The binder covers a patch of thioredoxin from Betaproteobacteria made of a strand, a neighbouring helix and nearby loops. This surface offers hydrophobic side chains, exposed backbone for hydrogen bonding, and positively charged arginines. The binder is a nanobody (VHH).

Target sequence: MTNRIIACLCAAWCDTCSAYRAHFERVAAASPQFAFRWIDIEDEADLLGDIDVENFPTVLVADDGEVLFAGTLRPDPAHLQRVIDVVASGAALAPPENVDAWRALARRLAGIRADRD

Starting nanobody: QVQLVESGGGLVQSGDSLRLSCTASGRLFRNYLIGWYRQAPGKRRELVADILGEDNPEYADSVKGRFTISRDNTKDTVYLQMNSLKPEDTAVYYCNADEISRGEEYWGKGTQVTVSS

Modelled complex:
């Protein structure tokens, strides 16, 4: 019931990321039904695995290891909010191009083991 | 790299209906937040309606119940059906597409809607 995760993938050297973090935190405060994570792509490279983050901010929305959205957002909290509204209503968004890598990250964030034998 | 082509504007009388179309060059609107903004002389540009995914529309309060936004992904086209038009709806209407997964925004050149009393 609380395995819904919103992760922002960013870099410490990126000014856009620094400015966006406050917006991300305000959305998090308004959306307590999700667990919000701020992920530094260099500090947590092992967590990212095969994901190649080309632009910032990049956001993953997942539910119990399933990818609901993954992609680059404009650094505008209104867009994150619209994505949240769509997935909360049960509407579908198109899967990301590299969905297997994003699903692996979503499962790692949820604590789901990738290989059980 | 997306071009938006608007059509359907014109001069009508109060109470009339008009249907605007916005066709995108290219494919796939699922991860686009697509909609219509308008700007009357001397006023700020304002959101009229937008849609994310297949069926997540939002409307400005001033047009609720009168305007309907819809999309046809097979034609890469978004429509704005404007009913019960009023002189205060007079404005240049702009199509906007925000590729939410890539953080990229595109604007059309606008189409004039003039509603005479």
């Amino acid at each position: 019931m609380t395995n819904r995760i919103i992760a922002c993938l960013c870099a410490a050297w990126c000014d856009t990321c620094s400015a966006y973090r406050a917006h991300f935190e305000r959305v998090a405060a308004a959306s307590p039904q999700f667990a919000f994570r701020w992920i530094d792509i260099e500090d947590e490279a092992d967590l990212l695995g095969d994901i190649d983050v080309e632009n910032f901010p990049t956001v993953l929305v997942a539910d119990d290891g399933e990818v609901l959205f993954a992609g680059t957002l404009r650094p505008d909290p209104a867009h994150l909010q619209r994505v949240i509204d769509v997935v909360a209503s049960g509407a579908a968004l198109a899967p990301p191009e590299n969905v297997d890598a994003w699903r692996a990250l979503a499962r790692r964030l949820a604590g789901i083991r990738a290989d059980r034998d | 790299q997306v071009q938006l082509v608007e059509s359907g504007g014109g001069l009508v009388q109060s109470g009339d209906s008009l249907r605007l179309s916005c066709t995108a060059s290219g494919r796939l609107f699922r991860n686009y937040l697509i909609g219509w903004y308008r700007q009357a002389p001397g006023k700020r540009r304002e959101l009229v309606a937008d849609i994310l995914g297949e069926d997540n529309p939002e409307y400005a309060d001033s047009v609720k119940g009168r305007f309907t936004i819809s999309r046809d992904n097979t034609k890469d086209t978004v429509y704005l059906q404007m009913n019960s038009l009023k002189p205060e709806d007079t404005a240049v209407y702009y199509c906007n597409a925000d590729e939410i997964s890539r953080g990229e925004e595109y604007w059309g050149k606008g189409t004039q809607v003039t509603v005479s009393s």

Every structure and binding outcome here comes from computation, not experiment. Numbering is sequential along each chain, not by an antibody scheme, and residues belong to the binder unless marked as the target's.

At the start, CDR1 rests against target His79 and Ala94. CDR2 covers the helix, where Asp50 and Glu58 form salt bridges with target Arg82. CDR3 pairs with the backbone of target Thr72, while Asp98 and Glu105 engage target Arg74. Each round mutates the incumbent, the best design so far, and is judged against it.

Round 1. What happens on changing aspartate 50 to threonine and glycine 53 to serine, both in CDR2?

Prediction: The variant is expected to bind far more weakly. Threonine cannot replace the salt bridge from Asp50 to target Arg82, a plausible cost, while Gly53 only grazes target Leu93. No reliable pose emerges, and the two effects cannot be separated.

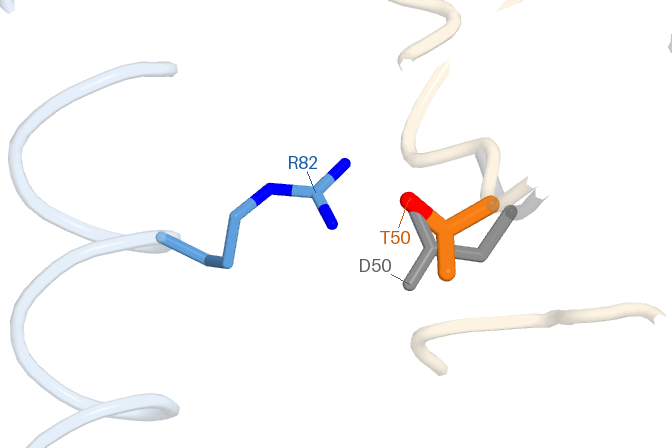
Aspartate 50 to threonine, overlaid on the incumbent's pose, with the old side chain gray, the new one orange and target Arg82 blue. Each close-up shows one of several predicted models, with close polar atoms joined by dashes; the text goes by what most predictions agree on, which may be fewer bonds.

Round 2. How does isoleucine 100 to asparagine, in CDR3, fare?

Prediction: It is computed to be strongly deleterious. Ile100 nestles among target Phe69, Leu73, His79 and Val83, and a polar amide may suit that largely hydrophobic setting poorly. The variant cannot be placed with confidence.

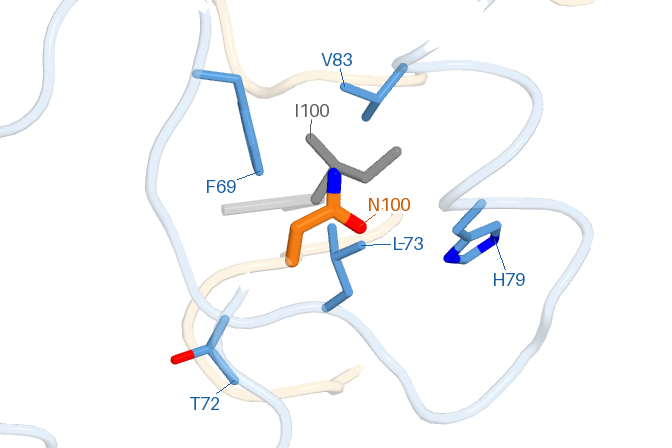
Isoleucine 100 to asparagine, overlaid on the incumbent's pose, near target Phe69, Leu73, His79 and Val83.

Round 3. What about arginine 30 to asparagine in CDR1, with proline 57 to threonine in CDR2?

Prediction: This design is predicted to bind more tightly and becomes the incumbent. Where Arg30 only brushes target Leu93 and Ala94, the shorter Asn30 settles against that leucine. Pro57 has no lasting contact, and Thr57 just reaches target Arg82. Either mutation could supply the gain.

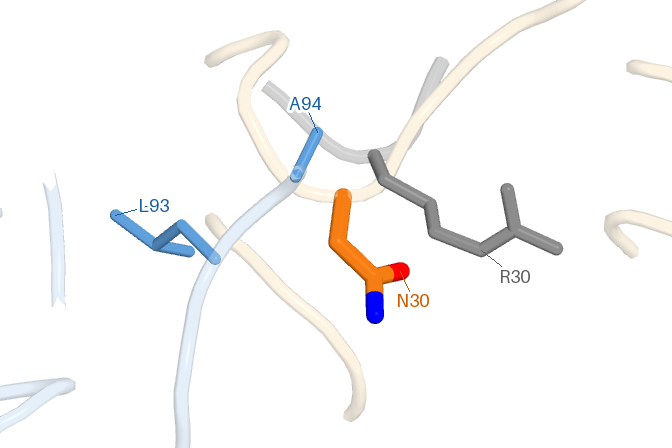
Arginine 30 to asparagine, beside target Leu93 and Ala94.

Round 4. What follows from serine 101 to aspartate, in CDR3?

Prediction: Weaker binding is expected. Ser101 lies against target Phe69 and shares a backbone hydrogen bond with target Thr72. A charge may be hard to accommodate beside that ring, though the variant has no dependable pose to confirm this.

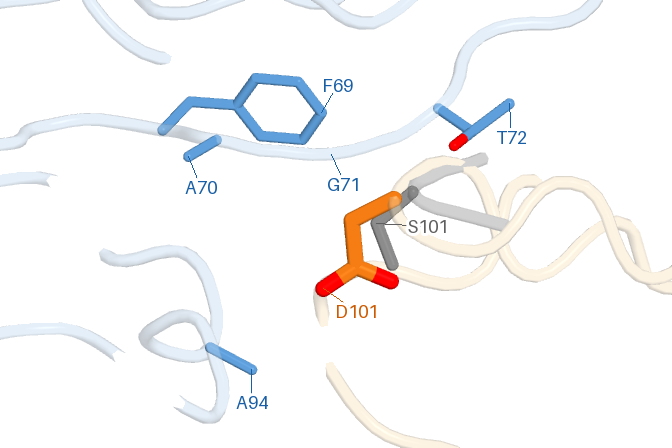
Serine 101 to aspartate, near target Phe69, Gly71 and Thr72.

Round 5. What does isoleucine 100 to asparagine do with Asn30 and Thr57 in place?

Prediction: Here it is predicted to be beneficial, and it is carried forward. In this background Ile100 touches only target Leu73 and His79. Asn100 instead lies along the strand at target Phe69 and Gly71, pairing backbone to backbone with target Thr72. Asn30 and Asn31 gain hydrogen bonds to the backbone of target Ala94, and Asn31 also meets target Phe69. The contrast with round 2 suggests that the intervening mutations change how the loops sit, leaving less isoleucine packing to lose.

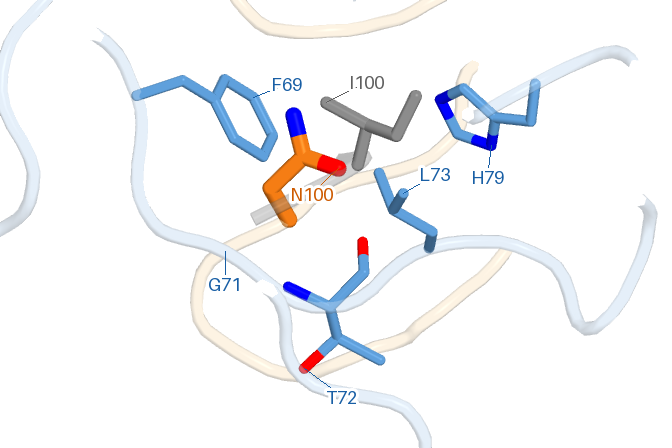
Isoleucine 100 to asparagine, with the old binder overlaid on the new pose, near target Phe69, Gly71 and Thr72.

Round 6. What is the effect of aspartate 50 to glycine with asparagine 100 to leucine?

Prediction: Modelled binding is far weaker. The pair removes both the carboxylate that meets target Arg82 and the asparagine lying along the strand. Without a trustworthy pose, their shares of the loss remain unclear.

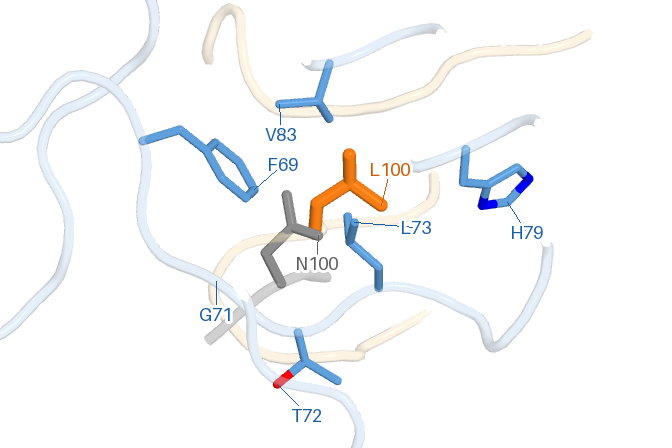
Asparagine 100 to leucine, near target Phe69, Gly71, Thr72 and Leu73.

Round 7. How does CDR3 respond to aspartate 98 to phenylalanine and glutamate 105 to aspartate?

Prediction: The variant is predicted to bind far more tightly and takes over as incumbent. Asp98 forms a salt bridge with target Arg74, whereas Phe98 spreads across target Thr72, Leu73, Arg74 and His79. Asp105 preserves the bridge that Glu105 makes to that arginine, although Tyr37 loses its hydrogen bond to it. Broad aromatic packing plausibly helps while a remaining acid balances the charge, but neither mutation is tested alone.

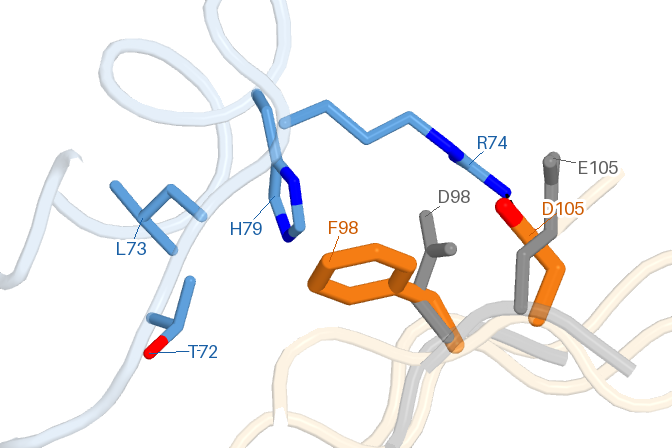
Aspartate 98 to phenylalanine and glutamate 105 to aspartate, with target Thr72, Leu73, Arg74 and His79.

Round 8. What comes of leucine 52 to phenylalanine, in CDR2, with asparagine 100 to leucine?

Prediction: The pair is expected to be strongly deleterious. The pose shifts: Leu52 covers target Arg82, Val83 and Val86, but Phe52 meets target Val86, Ala91 and Leu93. Leu100 leaves the strand and its backbone bond for target Val83, Val86 and Leu93, and CDR1 loses contacts. New interactions with the target arginines apparently fail to compensate.

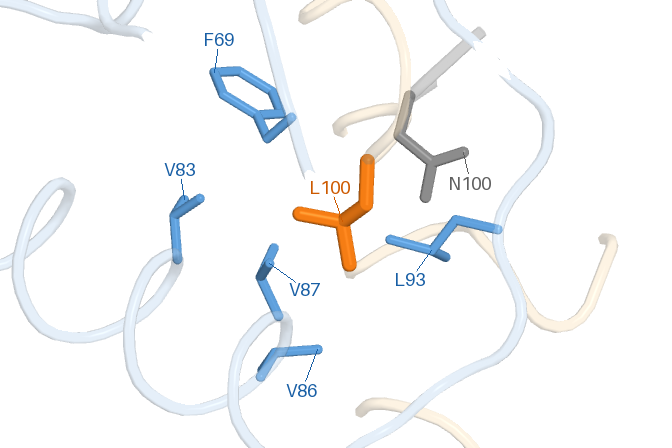
Asparagine 100 to leucine, with the old binder overlaid on the new pose, near target Phe69, Val83, Val86 and Leu93.

Round 9. What if the only mutation is asparagine 100 to isoleucine?

Prediction: The reversion is predicted to bind far more weakly. Ile100 keeps its contact with target Phe69 and its backbone bond to target Thr72, but loses target Gly71. Asn30 and Asn31 also lose their bonds to target Ala94. This mirrors round 5, suggesting that in this background Asn100 helps seat CDR1.

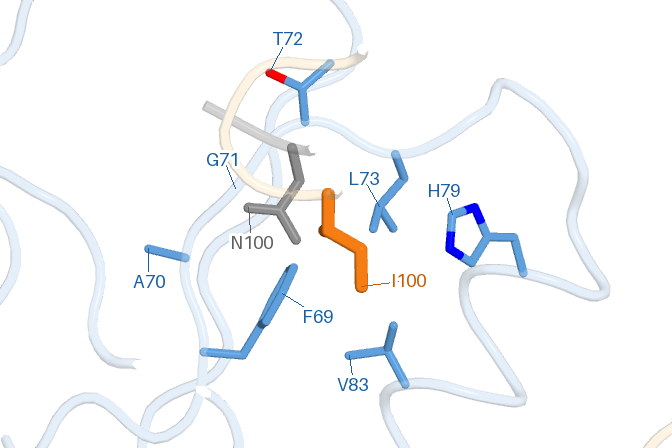
Asparagine 100 to isoleucine, near target Phe69, Gly71 and Thr72.

Round 10. How do asparagine 30 to alanine and asparagine 100 to glutamate fare together?

Prediction: Much weaker binding is computed. Asn30 hydrogen-bonds to the backbone of target Ala92 and Ala94, while Ala30 makes no persistent contact. Glu100 retains target Phe69 and Thr72 but not target Gly71. Either loss may matter.

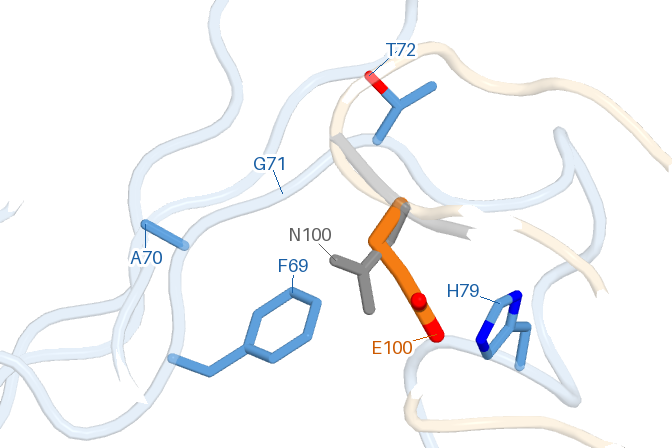
Asparagine 100 to glutamate, near target Phe69, Gly71 and Thr72.

Round 11. What does glycine 103 to leucine, in CDR3, do?

Prediction: It is predicted to be highly deleterious. Gly103 scarcely reaches target Thr72. Leu103 presses against target Asn55 and Thr72, but Arg102 loses its backbone hydrogen bond to target Asn55. The loop may need glycine's small size or flexibility more than extra packing.

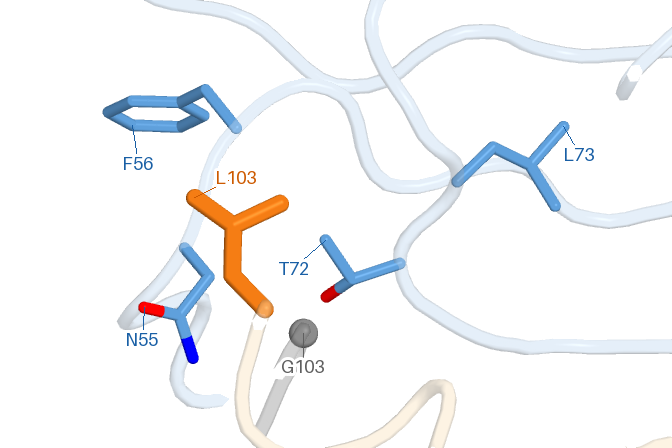
Glycine 103 to leucine, beside target Asn55, Phe56 and Thr72.

Round 12. What about leucine 52 to glutamate with asparagine 100 to leucine?

Prediction: This variant is expected to bind far more weakly. Leu52 rests on target Arg82, Val83 and Val86, and burying a charge against the valines could be costly despite the nearby arginine. No credible pose is found, however, and Leu100 may also contribute.

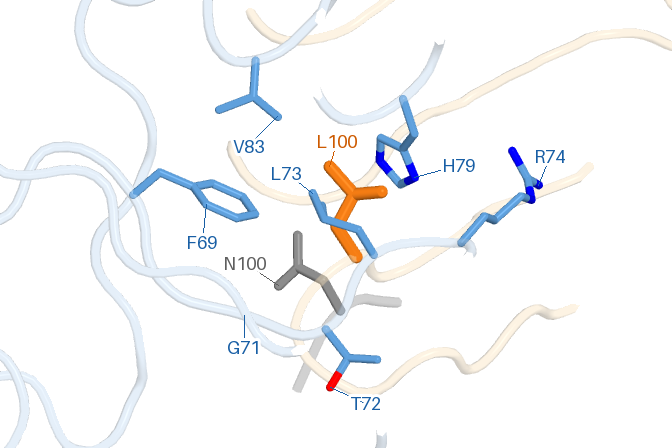
Asparagine 100 to leucine, overlaid on the incumbent's pose, near target Phe69, Gly71 and Thr72.

Round 13. What results from asparagine 30 to tyrosine and glycine 53 to serine?

Prediction: Computed binding weakens sharply. Tyr30 leans on target Ala94 without the asparagine's hydrogen bonds, and Asn100 loses target Gly71. Ser53 reaches target Val86, and Asn31 and Asn56 gain contacts, but these seem a poor exchange.

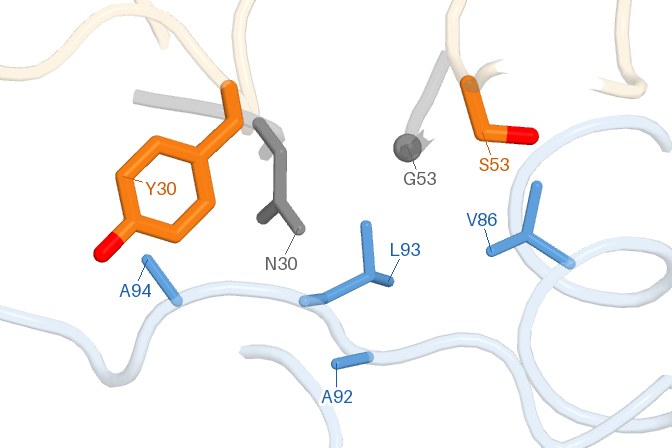
Asparagine 30 to tyrosine and glycine 53 to serine, with target Val86, Ala92, Leu93 and Ala94.

Round 14. How does the design respond to asparagine 30 to leucine and phenylalanine 98 to aspartate?

Prediction: Together they are predicted to be strongly deleterious. Leu30 merely skims target Leu93 and Ala94, and of the ring's partners Asp98 keeps only target Arg74. Asp105 also loses its salt bridge, so the cost may be spread over both loops.

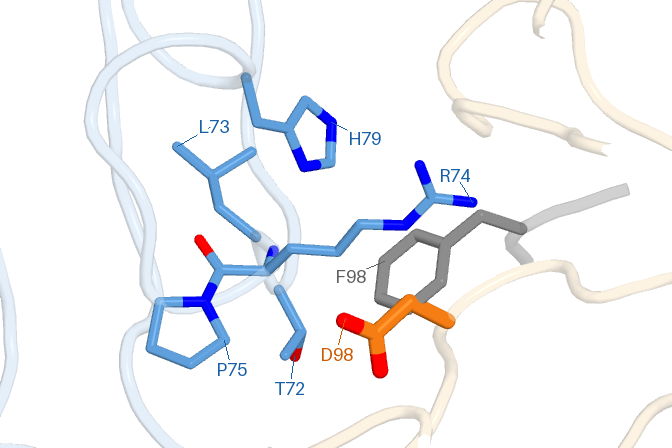
Phenylalanine 98 to aspartate, near target Thr72, Leu73, Arg74 and His79.

Round 15. What happens with asparagine 30 to leucine and asparagine 100 to leucine?

Prediction: Far weaker binding is expected. Leu30 touches target Ala92 but has no amide to bond with the backbone. Leu100 keeps target Phe69 and Thr72 while trading target Gly71 for target Leu73, and Asn31 loses its bond to target Ala94. A new salt bridge from Arg102 to target Glu97 appears insufficient to offset this.

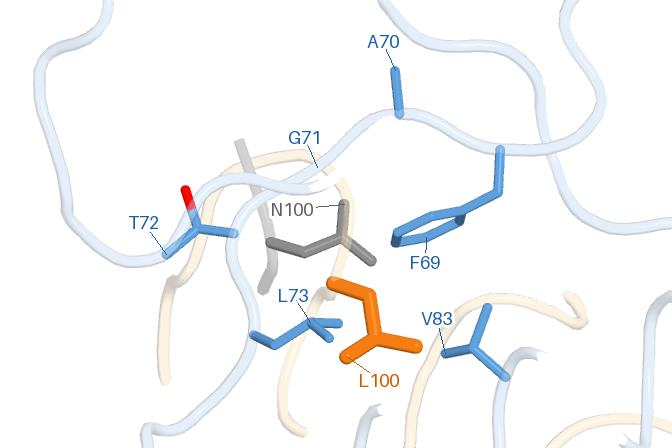
Asparagine 100 to leucine, near target Phe69, Gly71, Thr72 and Leu73.

Round 16. What is the effect of phenylalanine 98 to tyrosine with aspartate 105 to asparagine?

Prediction: The pair is predicted to be neutral, so the incumbent stays. Tyr98 keeps the ring's packing and adds hydrogen bonds to the backbone of target Leu73 and Arg74. Asn105 holds that arginine by a hydrogen bond instead of a salt bridge. A gain and a loss may cancel.

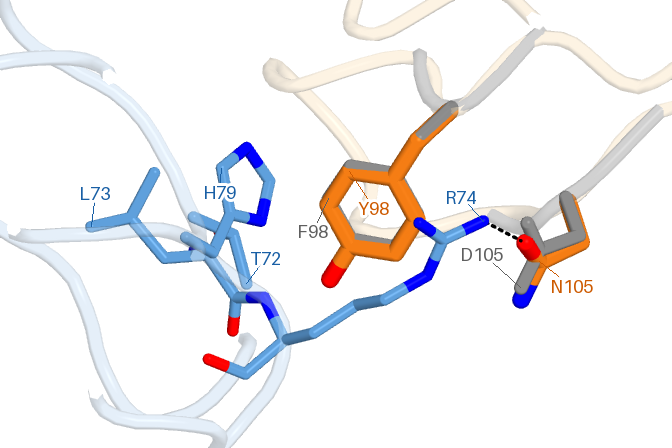
Phenylalanine 98 to tyrosine and aspartate 105 to asparagine, with target Thr72, Leu73, Arg74 and His79.

The best design overall is the incumbent from round 7, carrying Asn30, Thr57, Phe98, Asn100 and Asp105. It is predicted to bind far more tightly than the start, with a confidently modelled interface.

Final nanobody: QVQLVESGGGLVQSGDSLRLSCTASGRLFNNYLIGWYRQAPGKRRELVADILGEDNTEYADSVKGRFTISRDNTKDTVYLQMNSLKPEDTAVYYCNAFENSRGEDYWGKGTQVTVSS

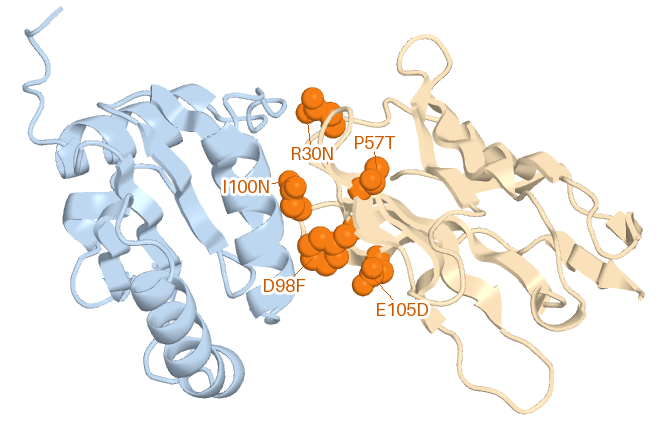
The whole final complex, with the target pale blue, the binder pale orange and side chains that differ from the start as orange spheres.

The predictions favor small polar side chains where this target exposes backbone. Asn30 and Asn31 bond to the target loop from Ala92 to Ala94, and Asn100 lies along the strand, its backbone paired with target Thr72. That preference at position 100 depends on context, appearing only once Asn30 and Thr57 are present.

They also favor an aromatic ring at position 98, across target Thr72, Leu73, Arg74 and His79, with a partner for the arginine at position 105: aspartate, or asparagine when paired with Tyr98. On the helix, the best design keeps Leu52 against the target valines, and Asp50 and Asn56 at target Arg82, though none of these is tested alone.

The clearest things to avoid are aspartate at 101, leucine in place of Gly103, and a return to isoleucine at 100 in the final background. Replacing Asn30, or putting leucine or glutamate at 100, also consistently accompanies weaker predicted binding, though always alongside another mutation.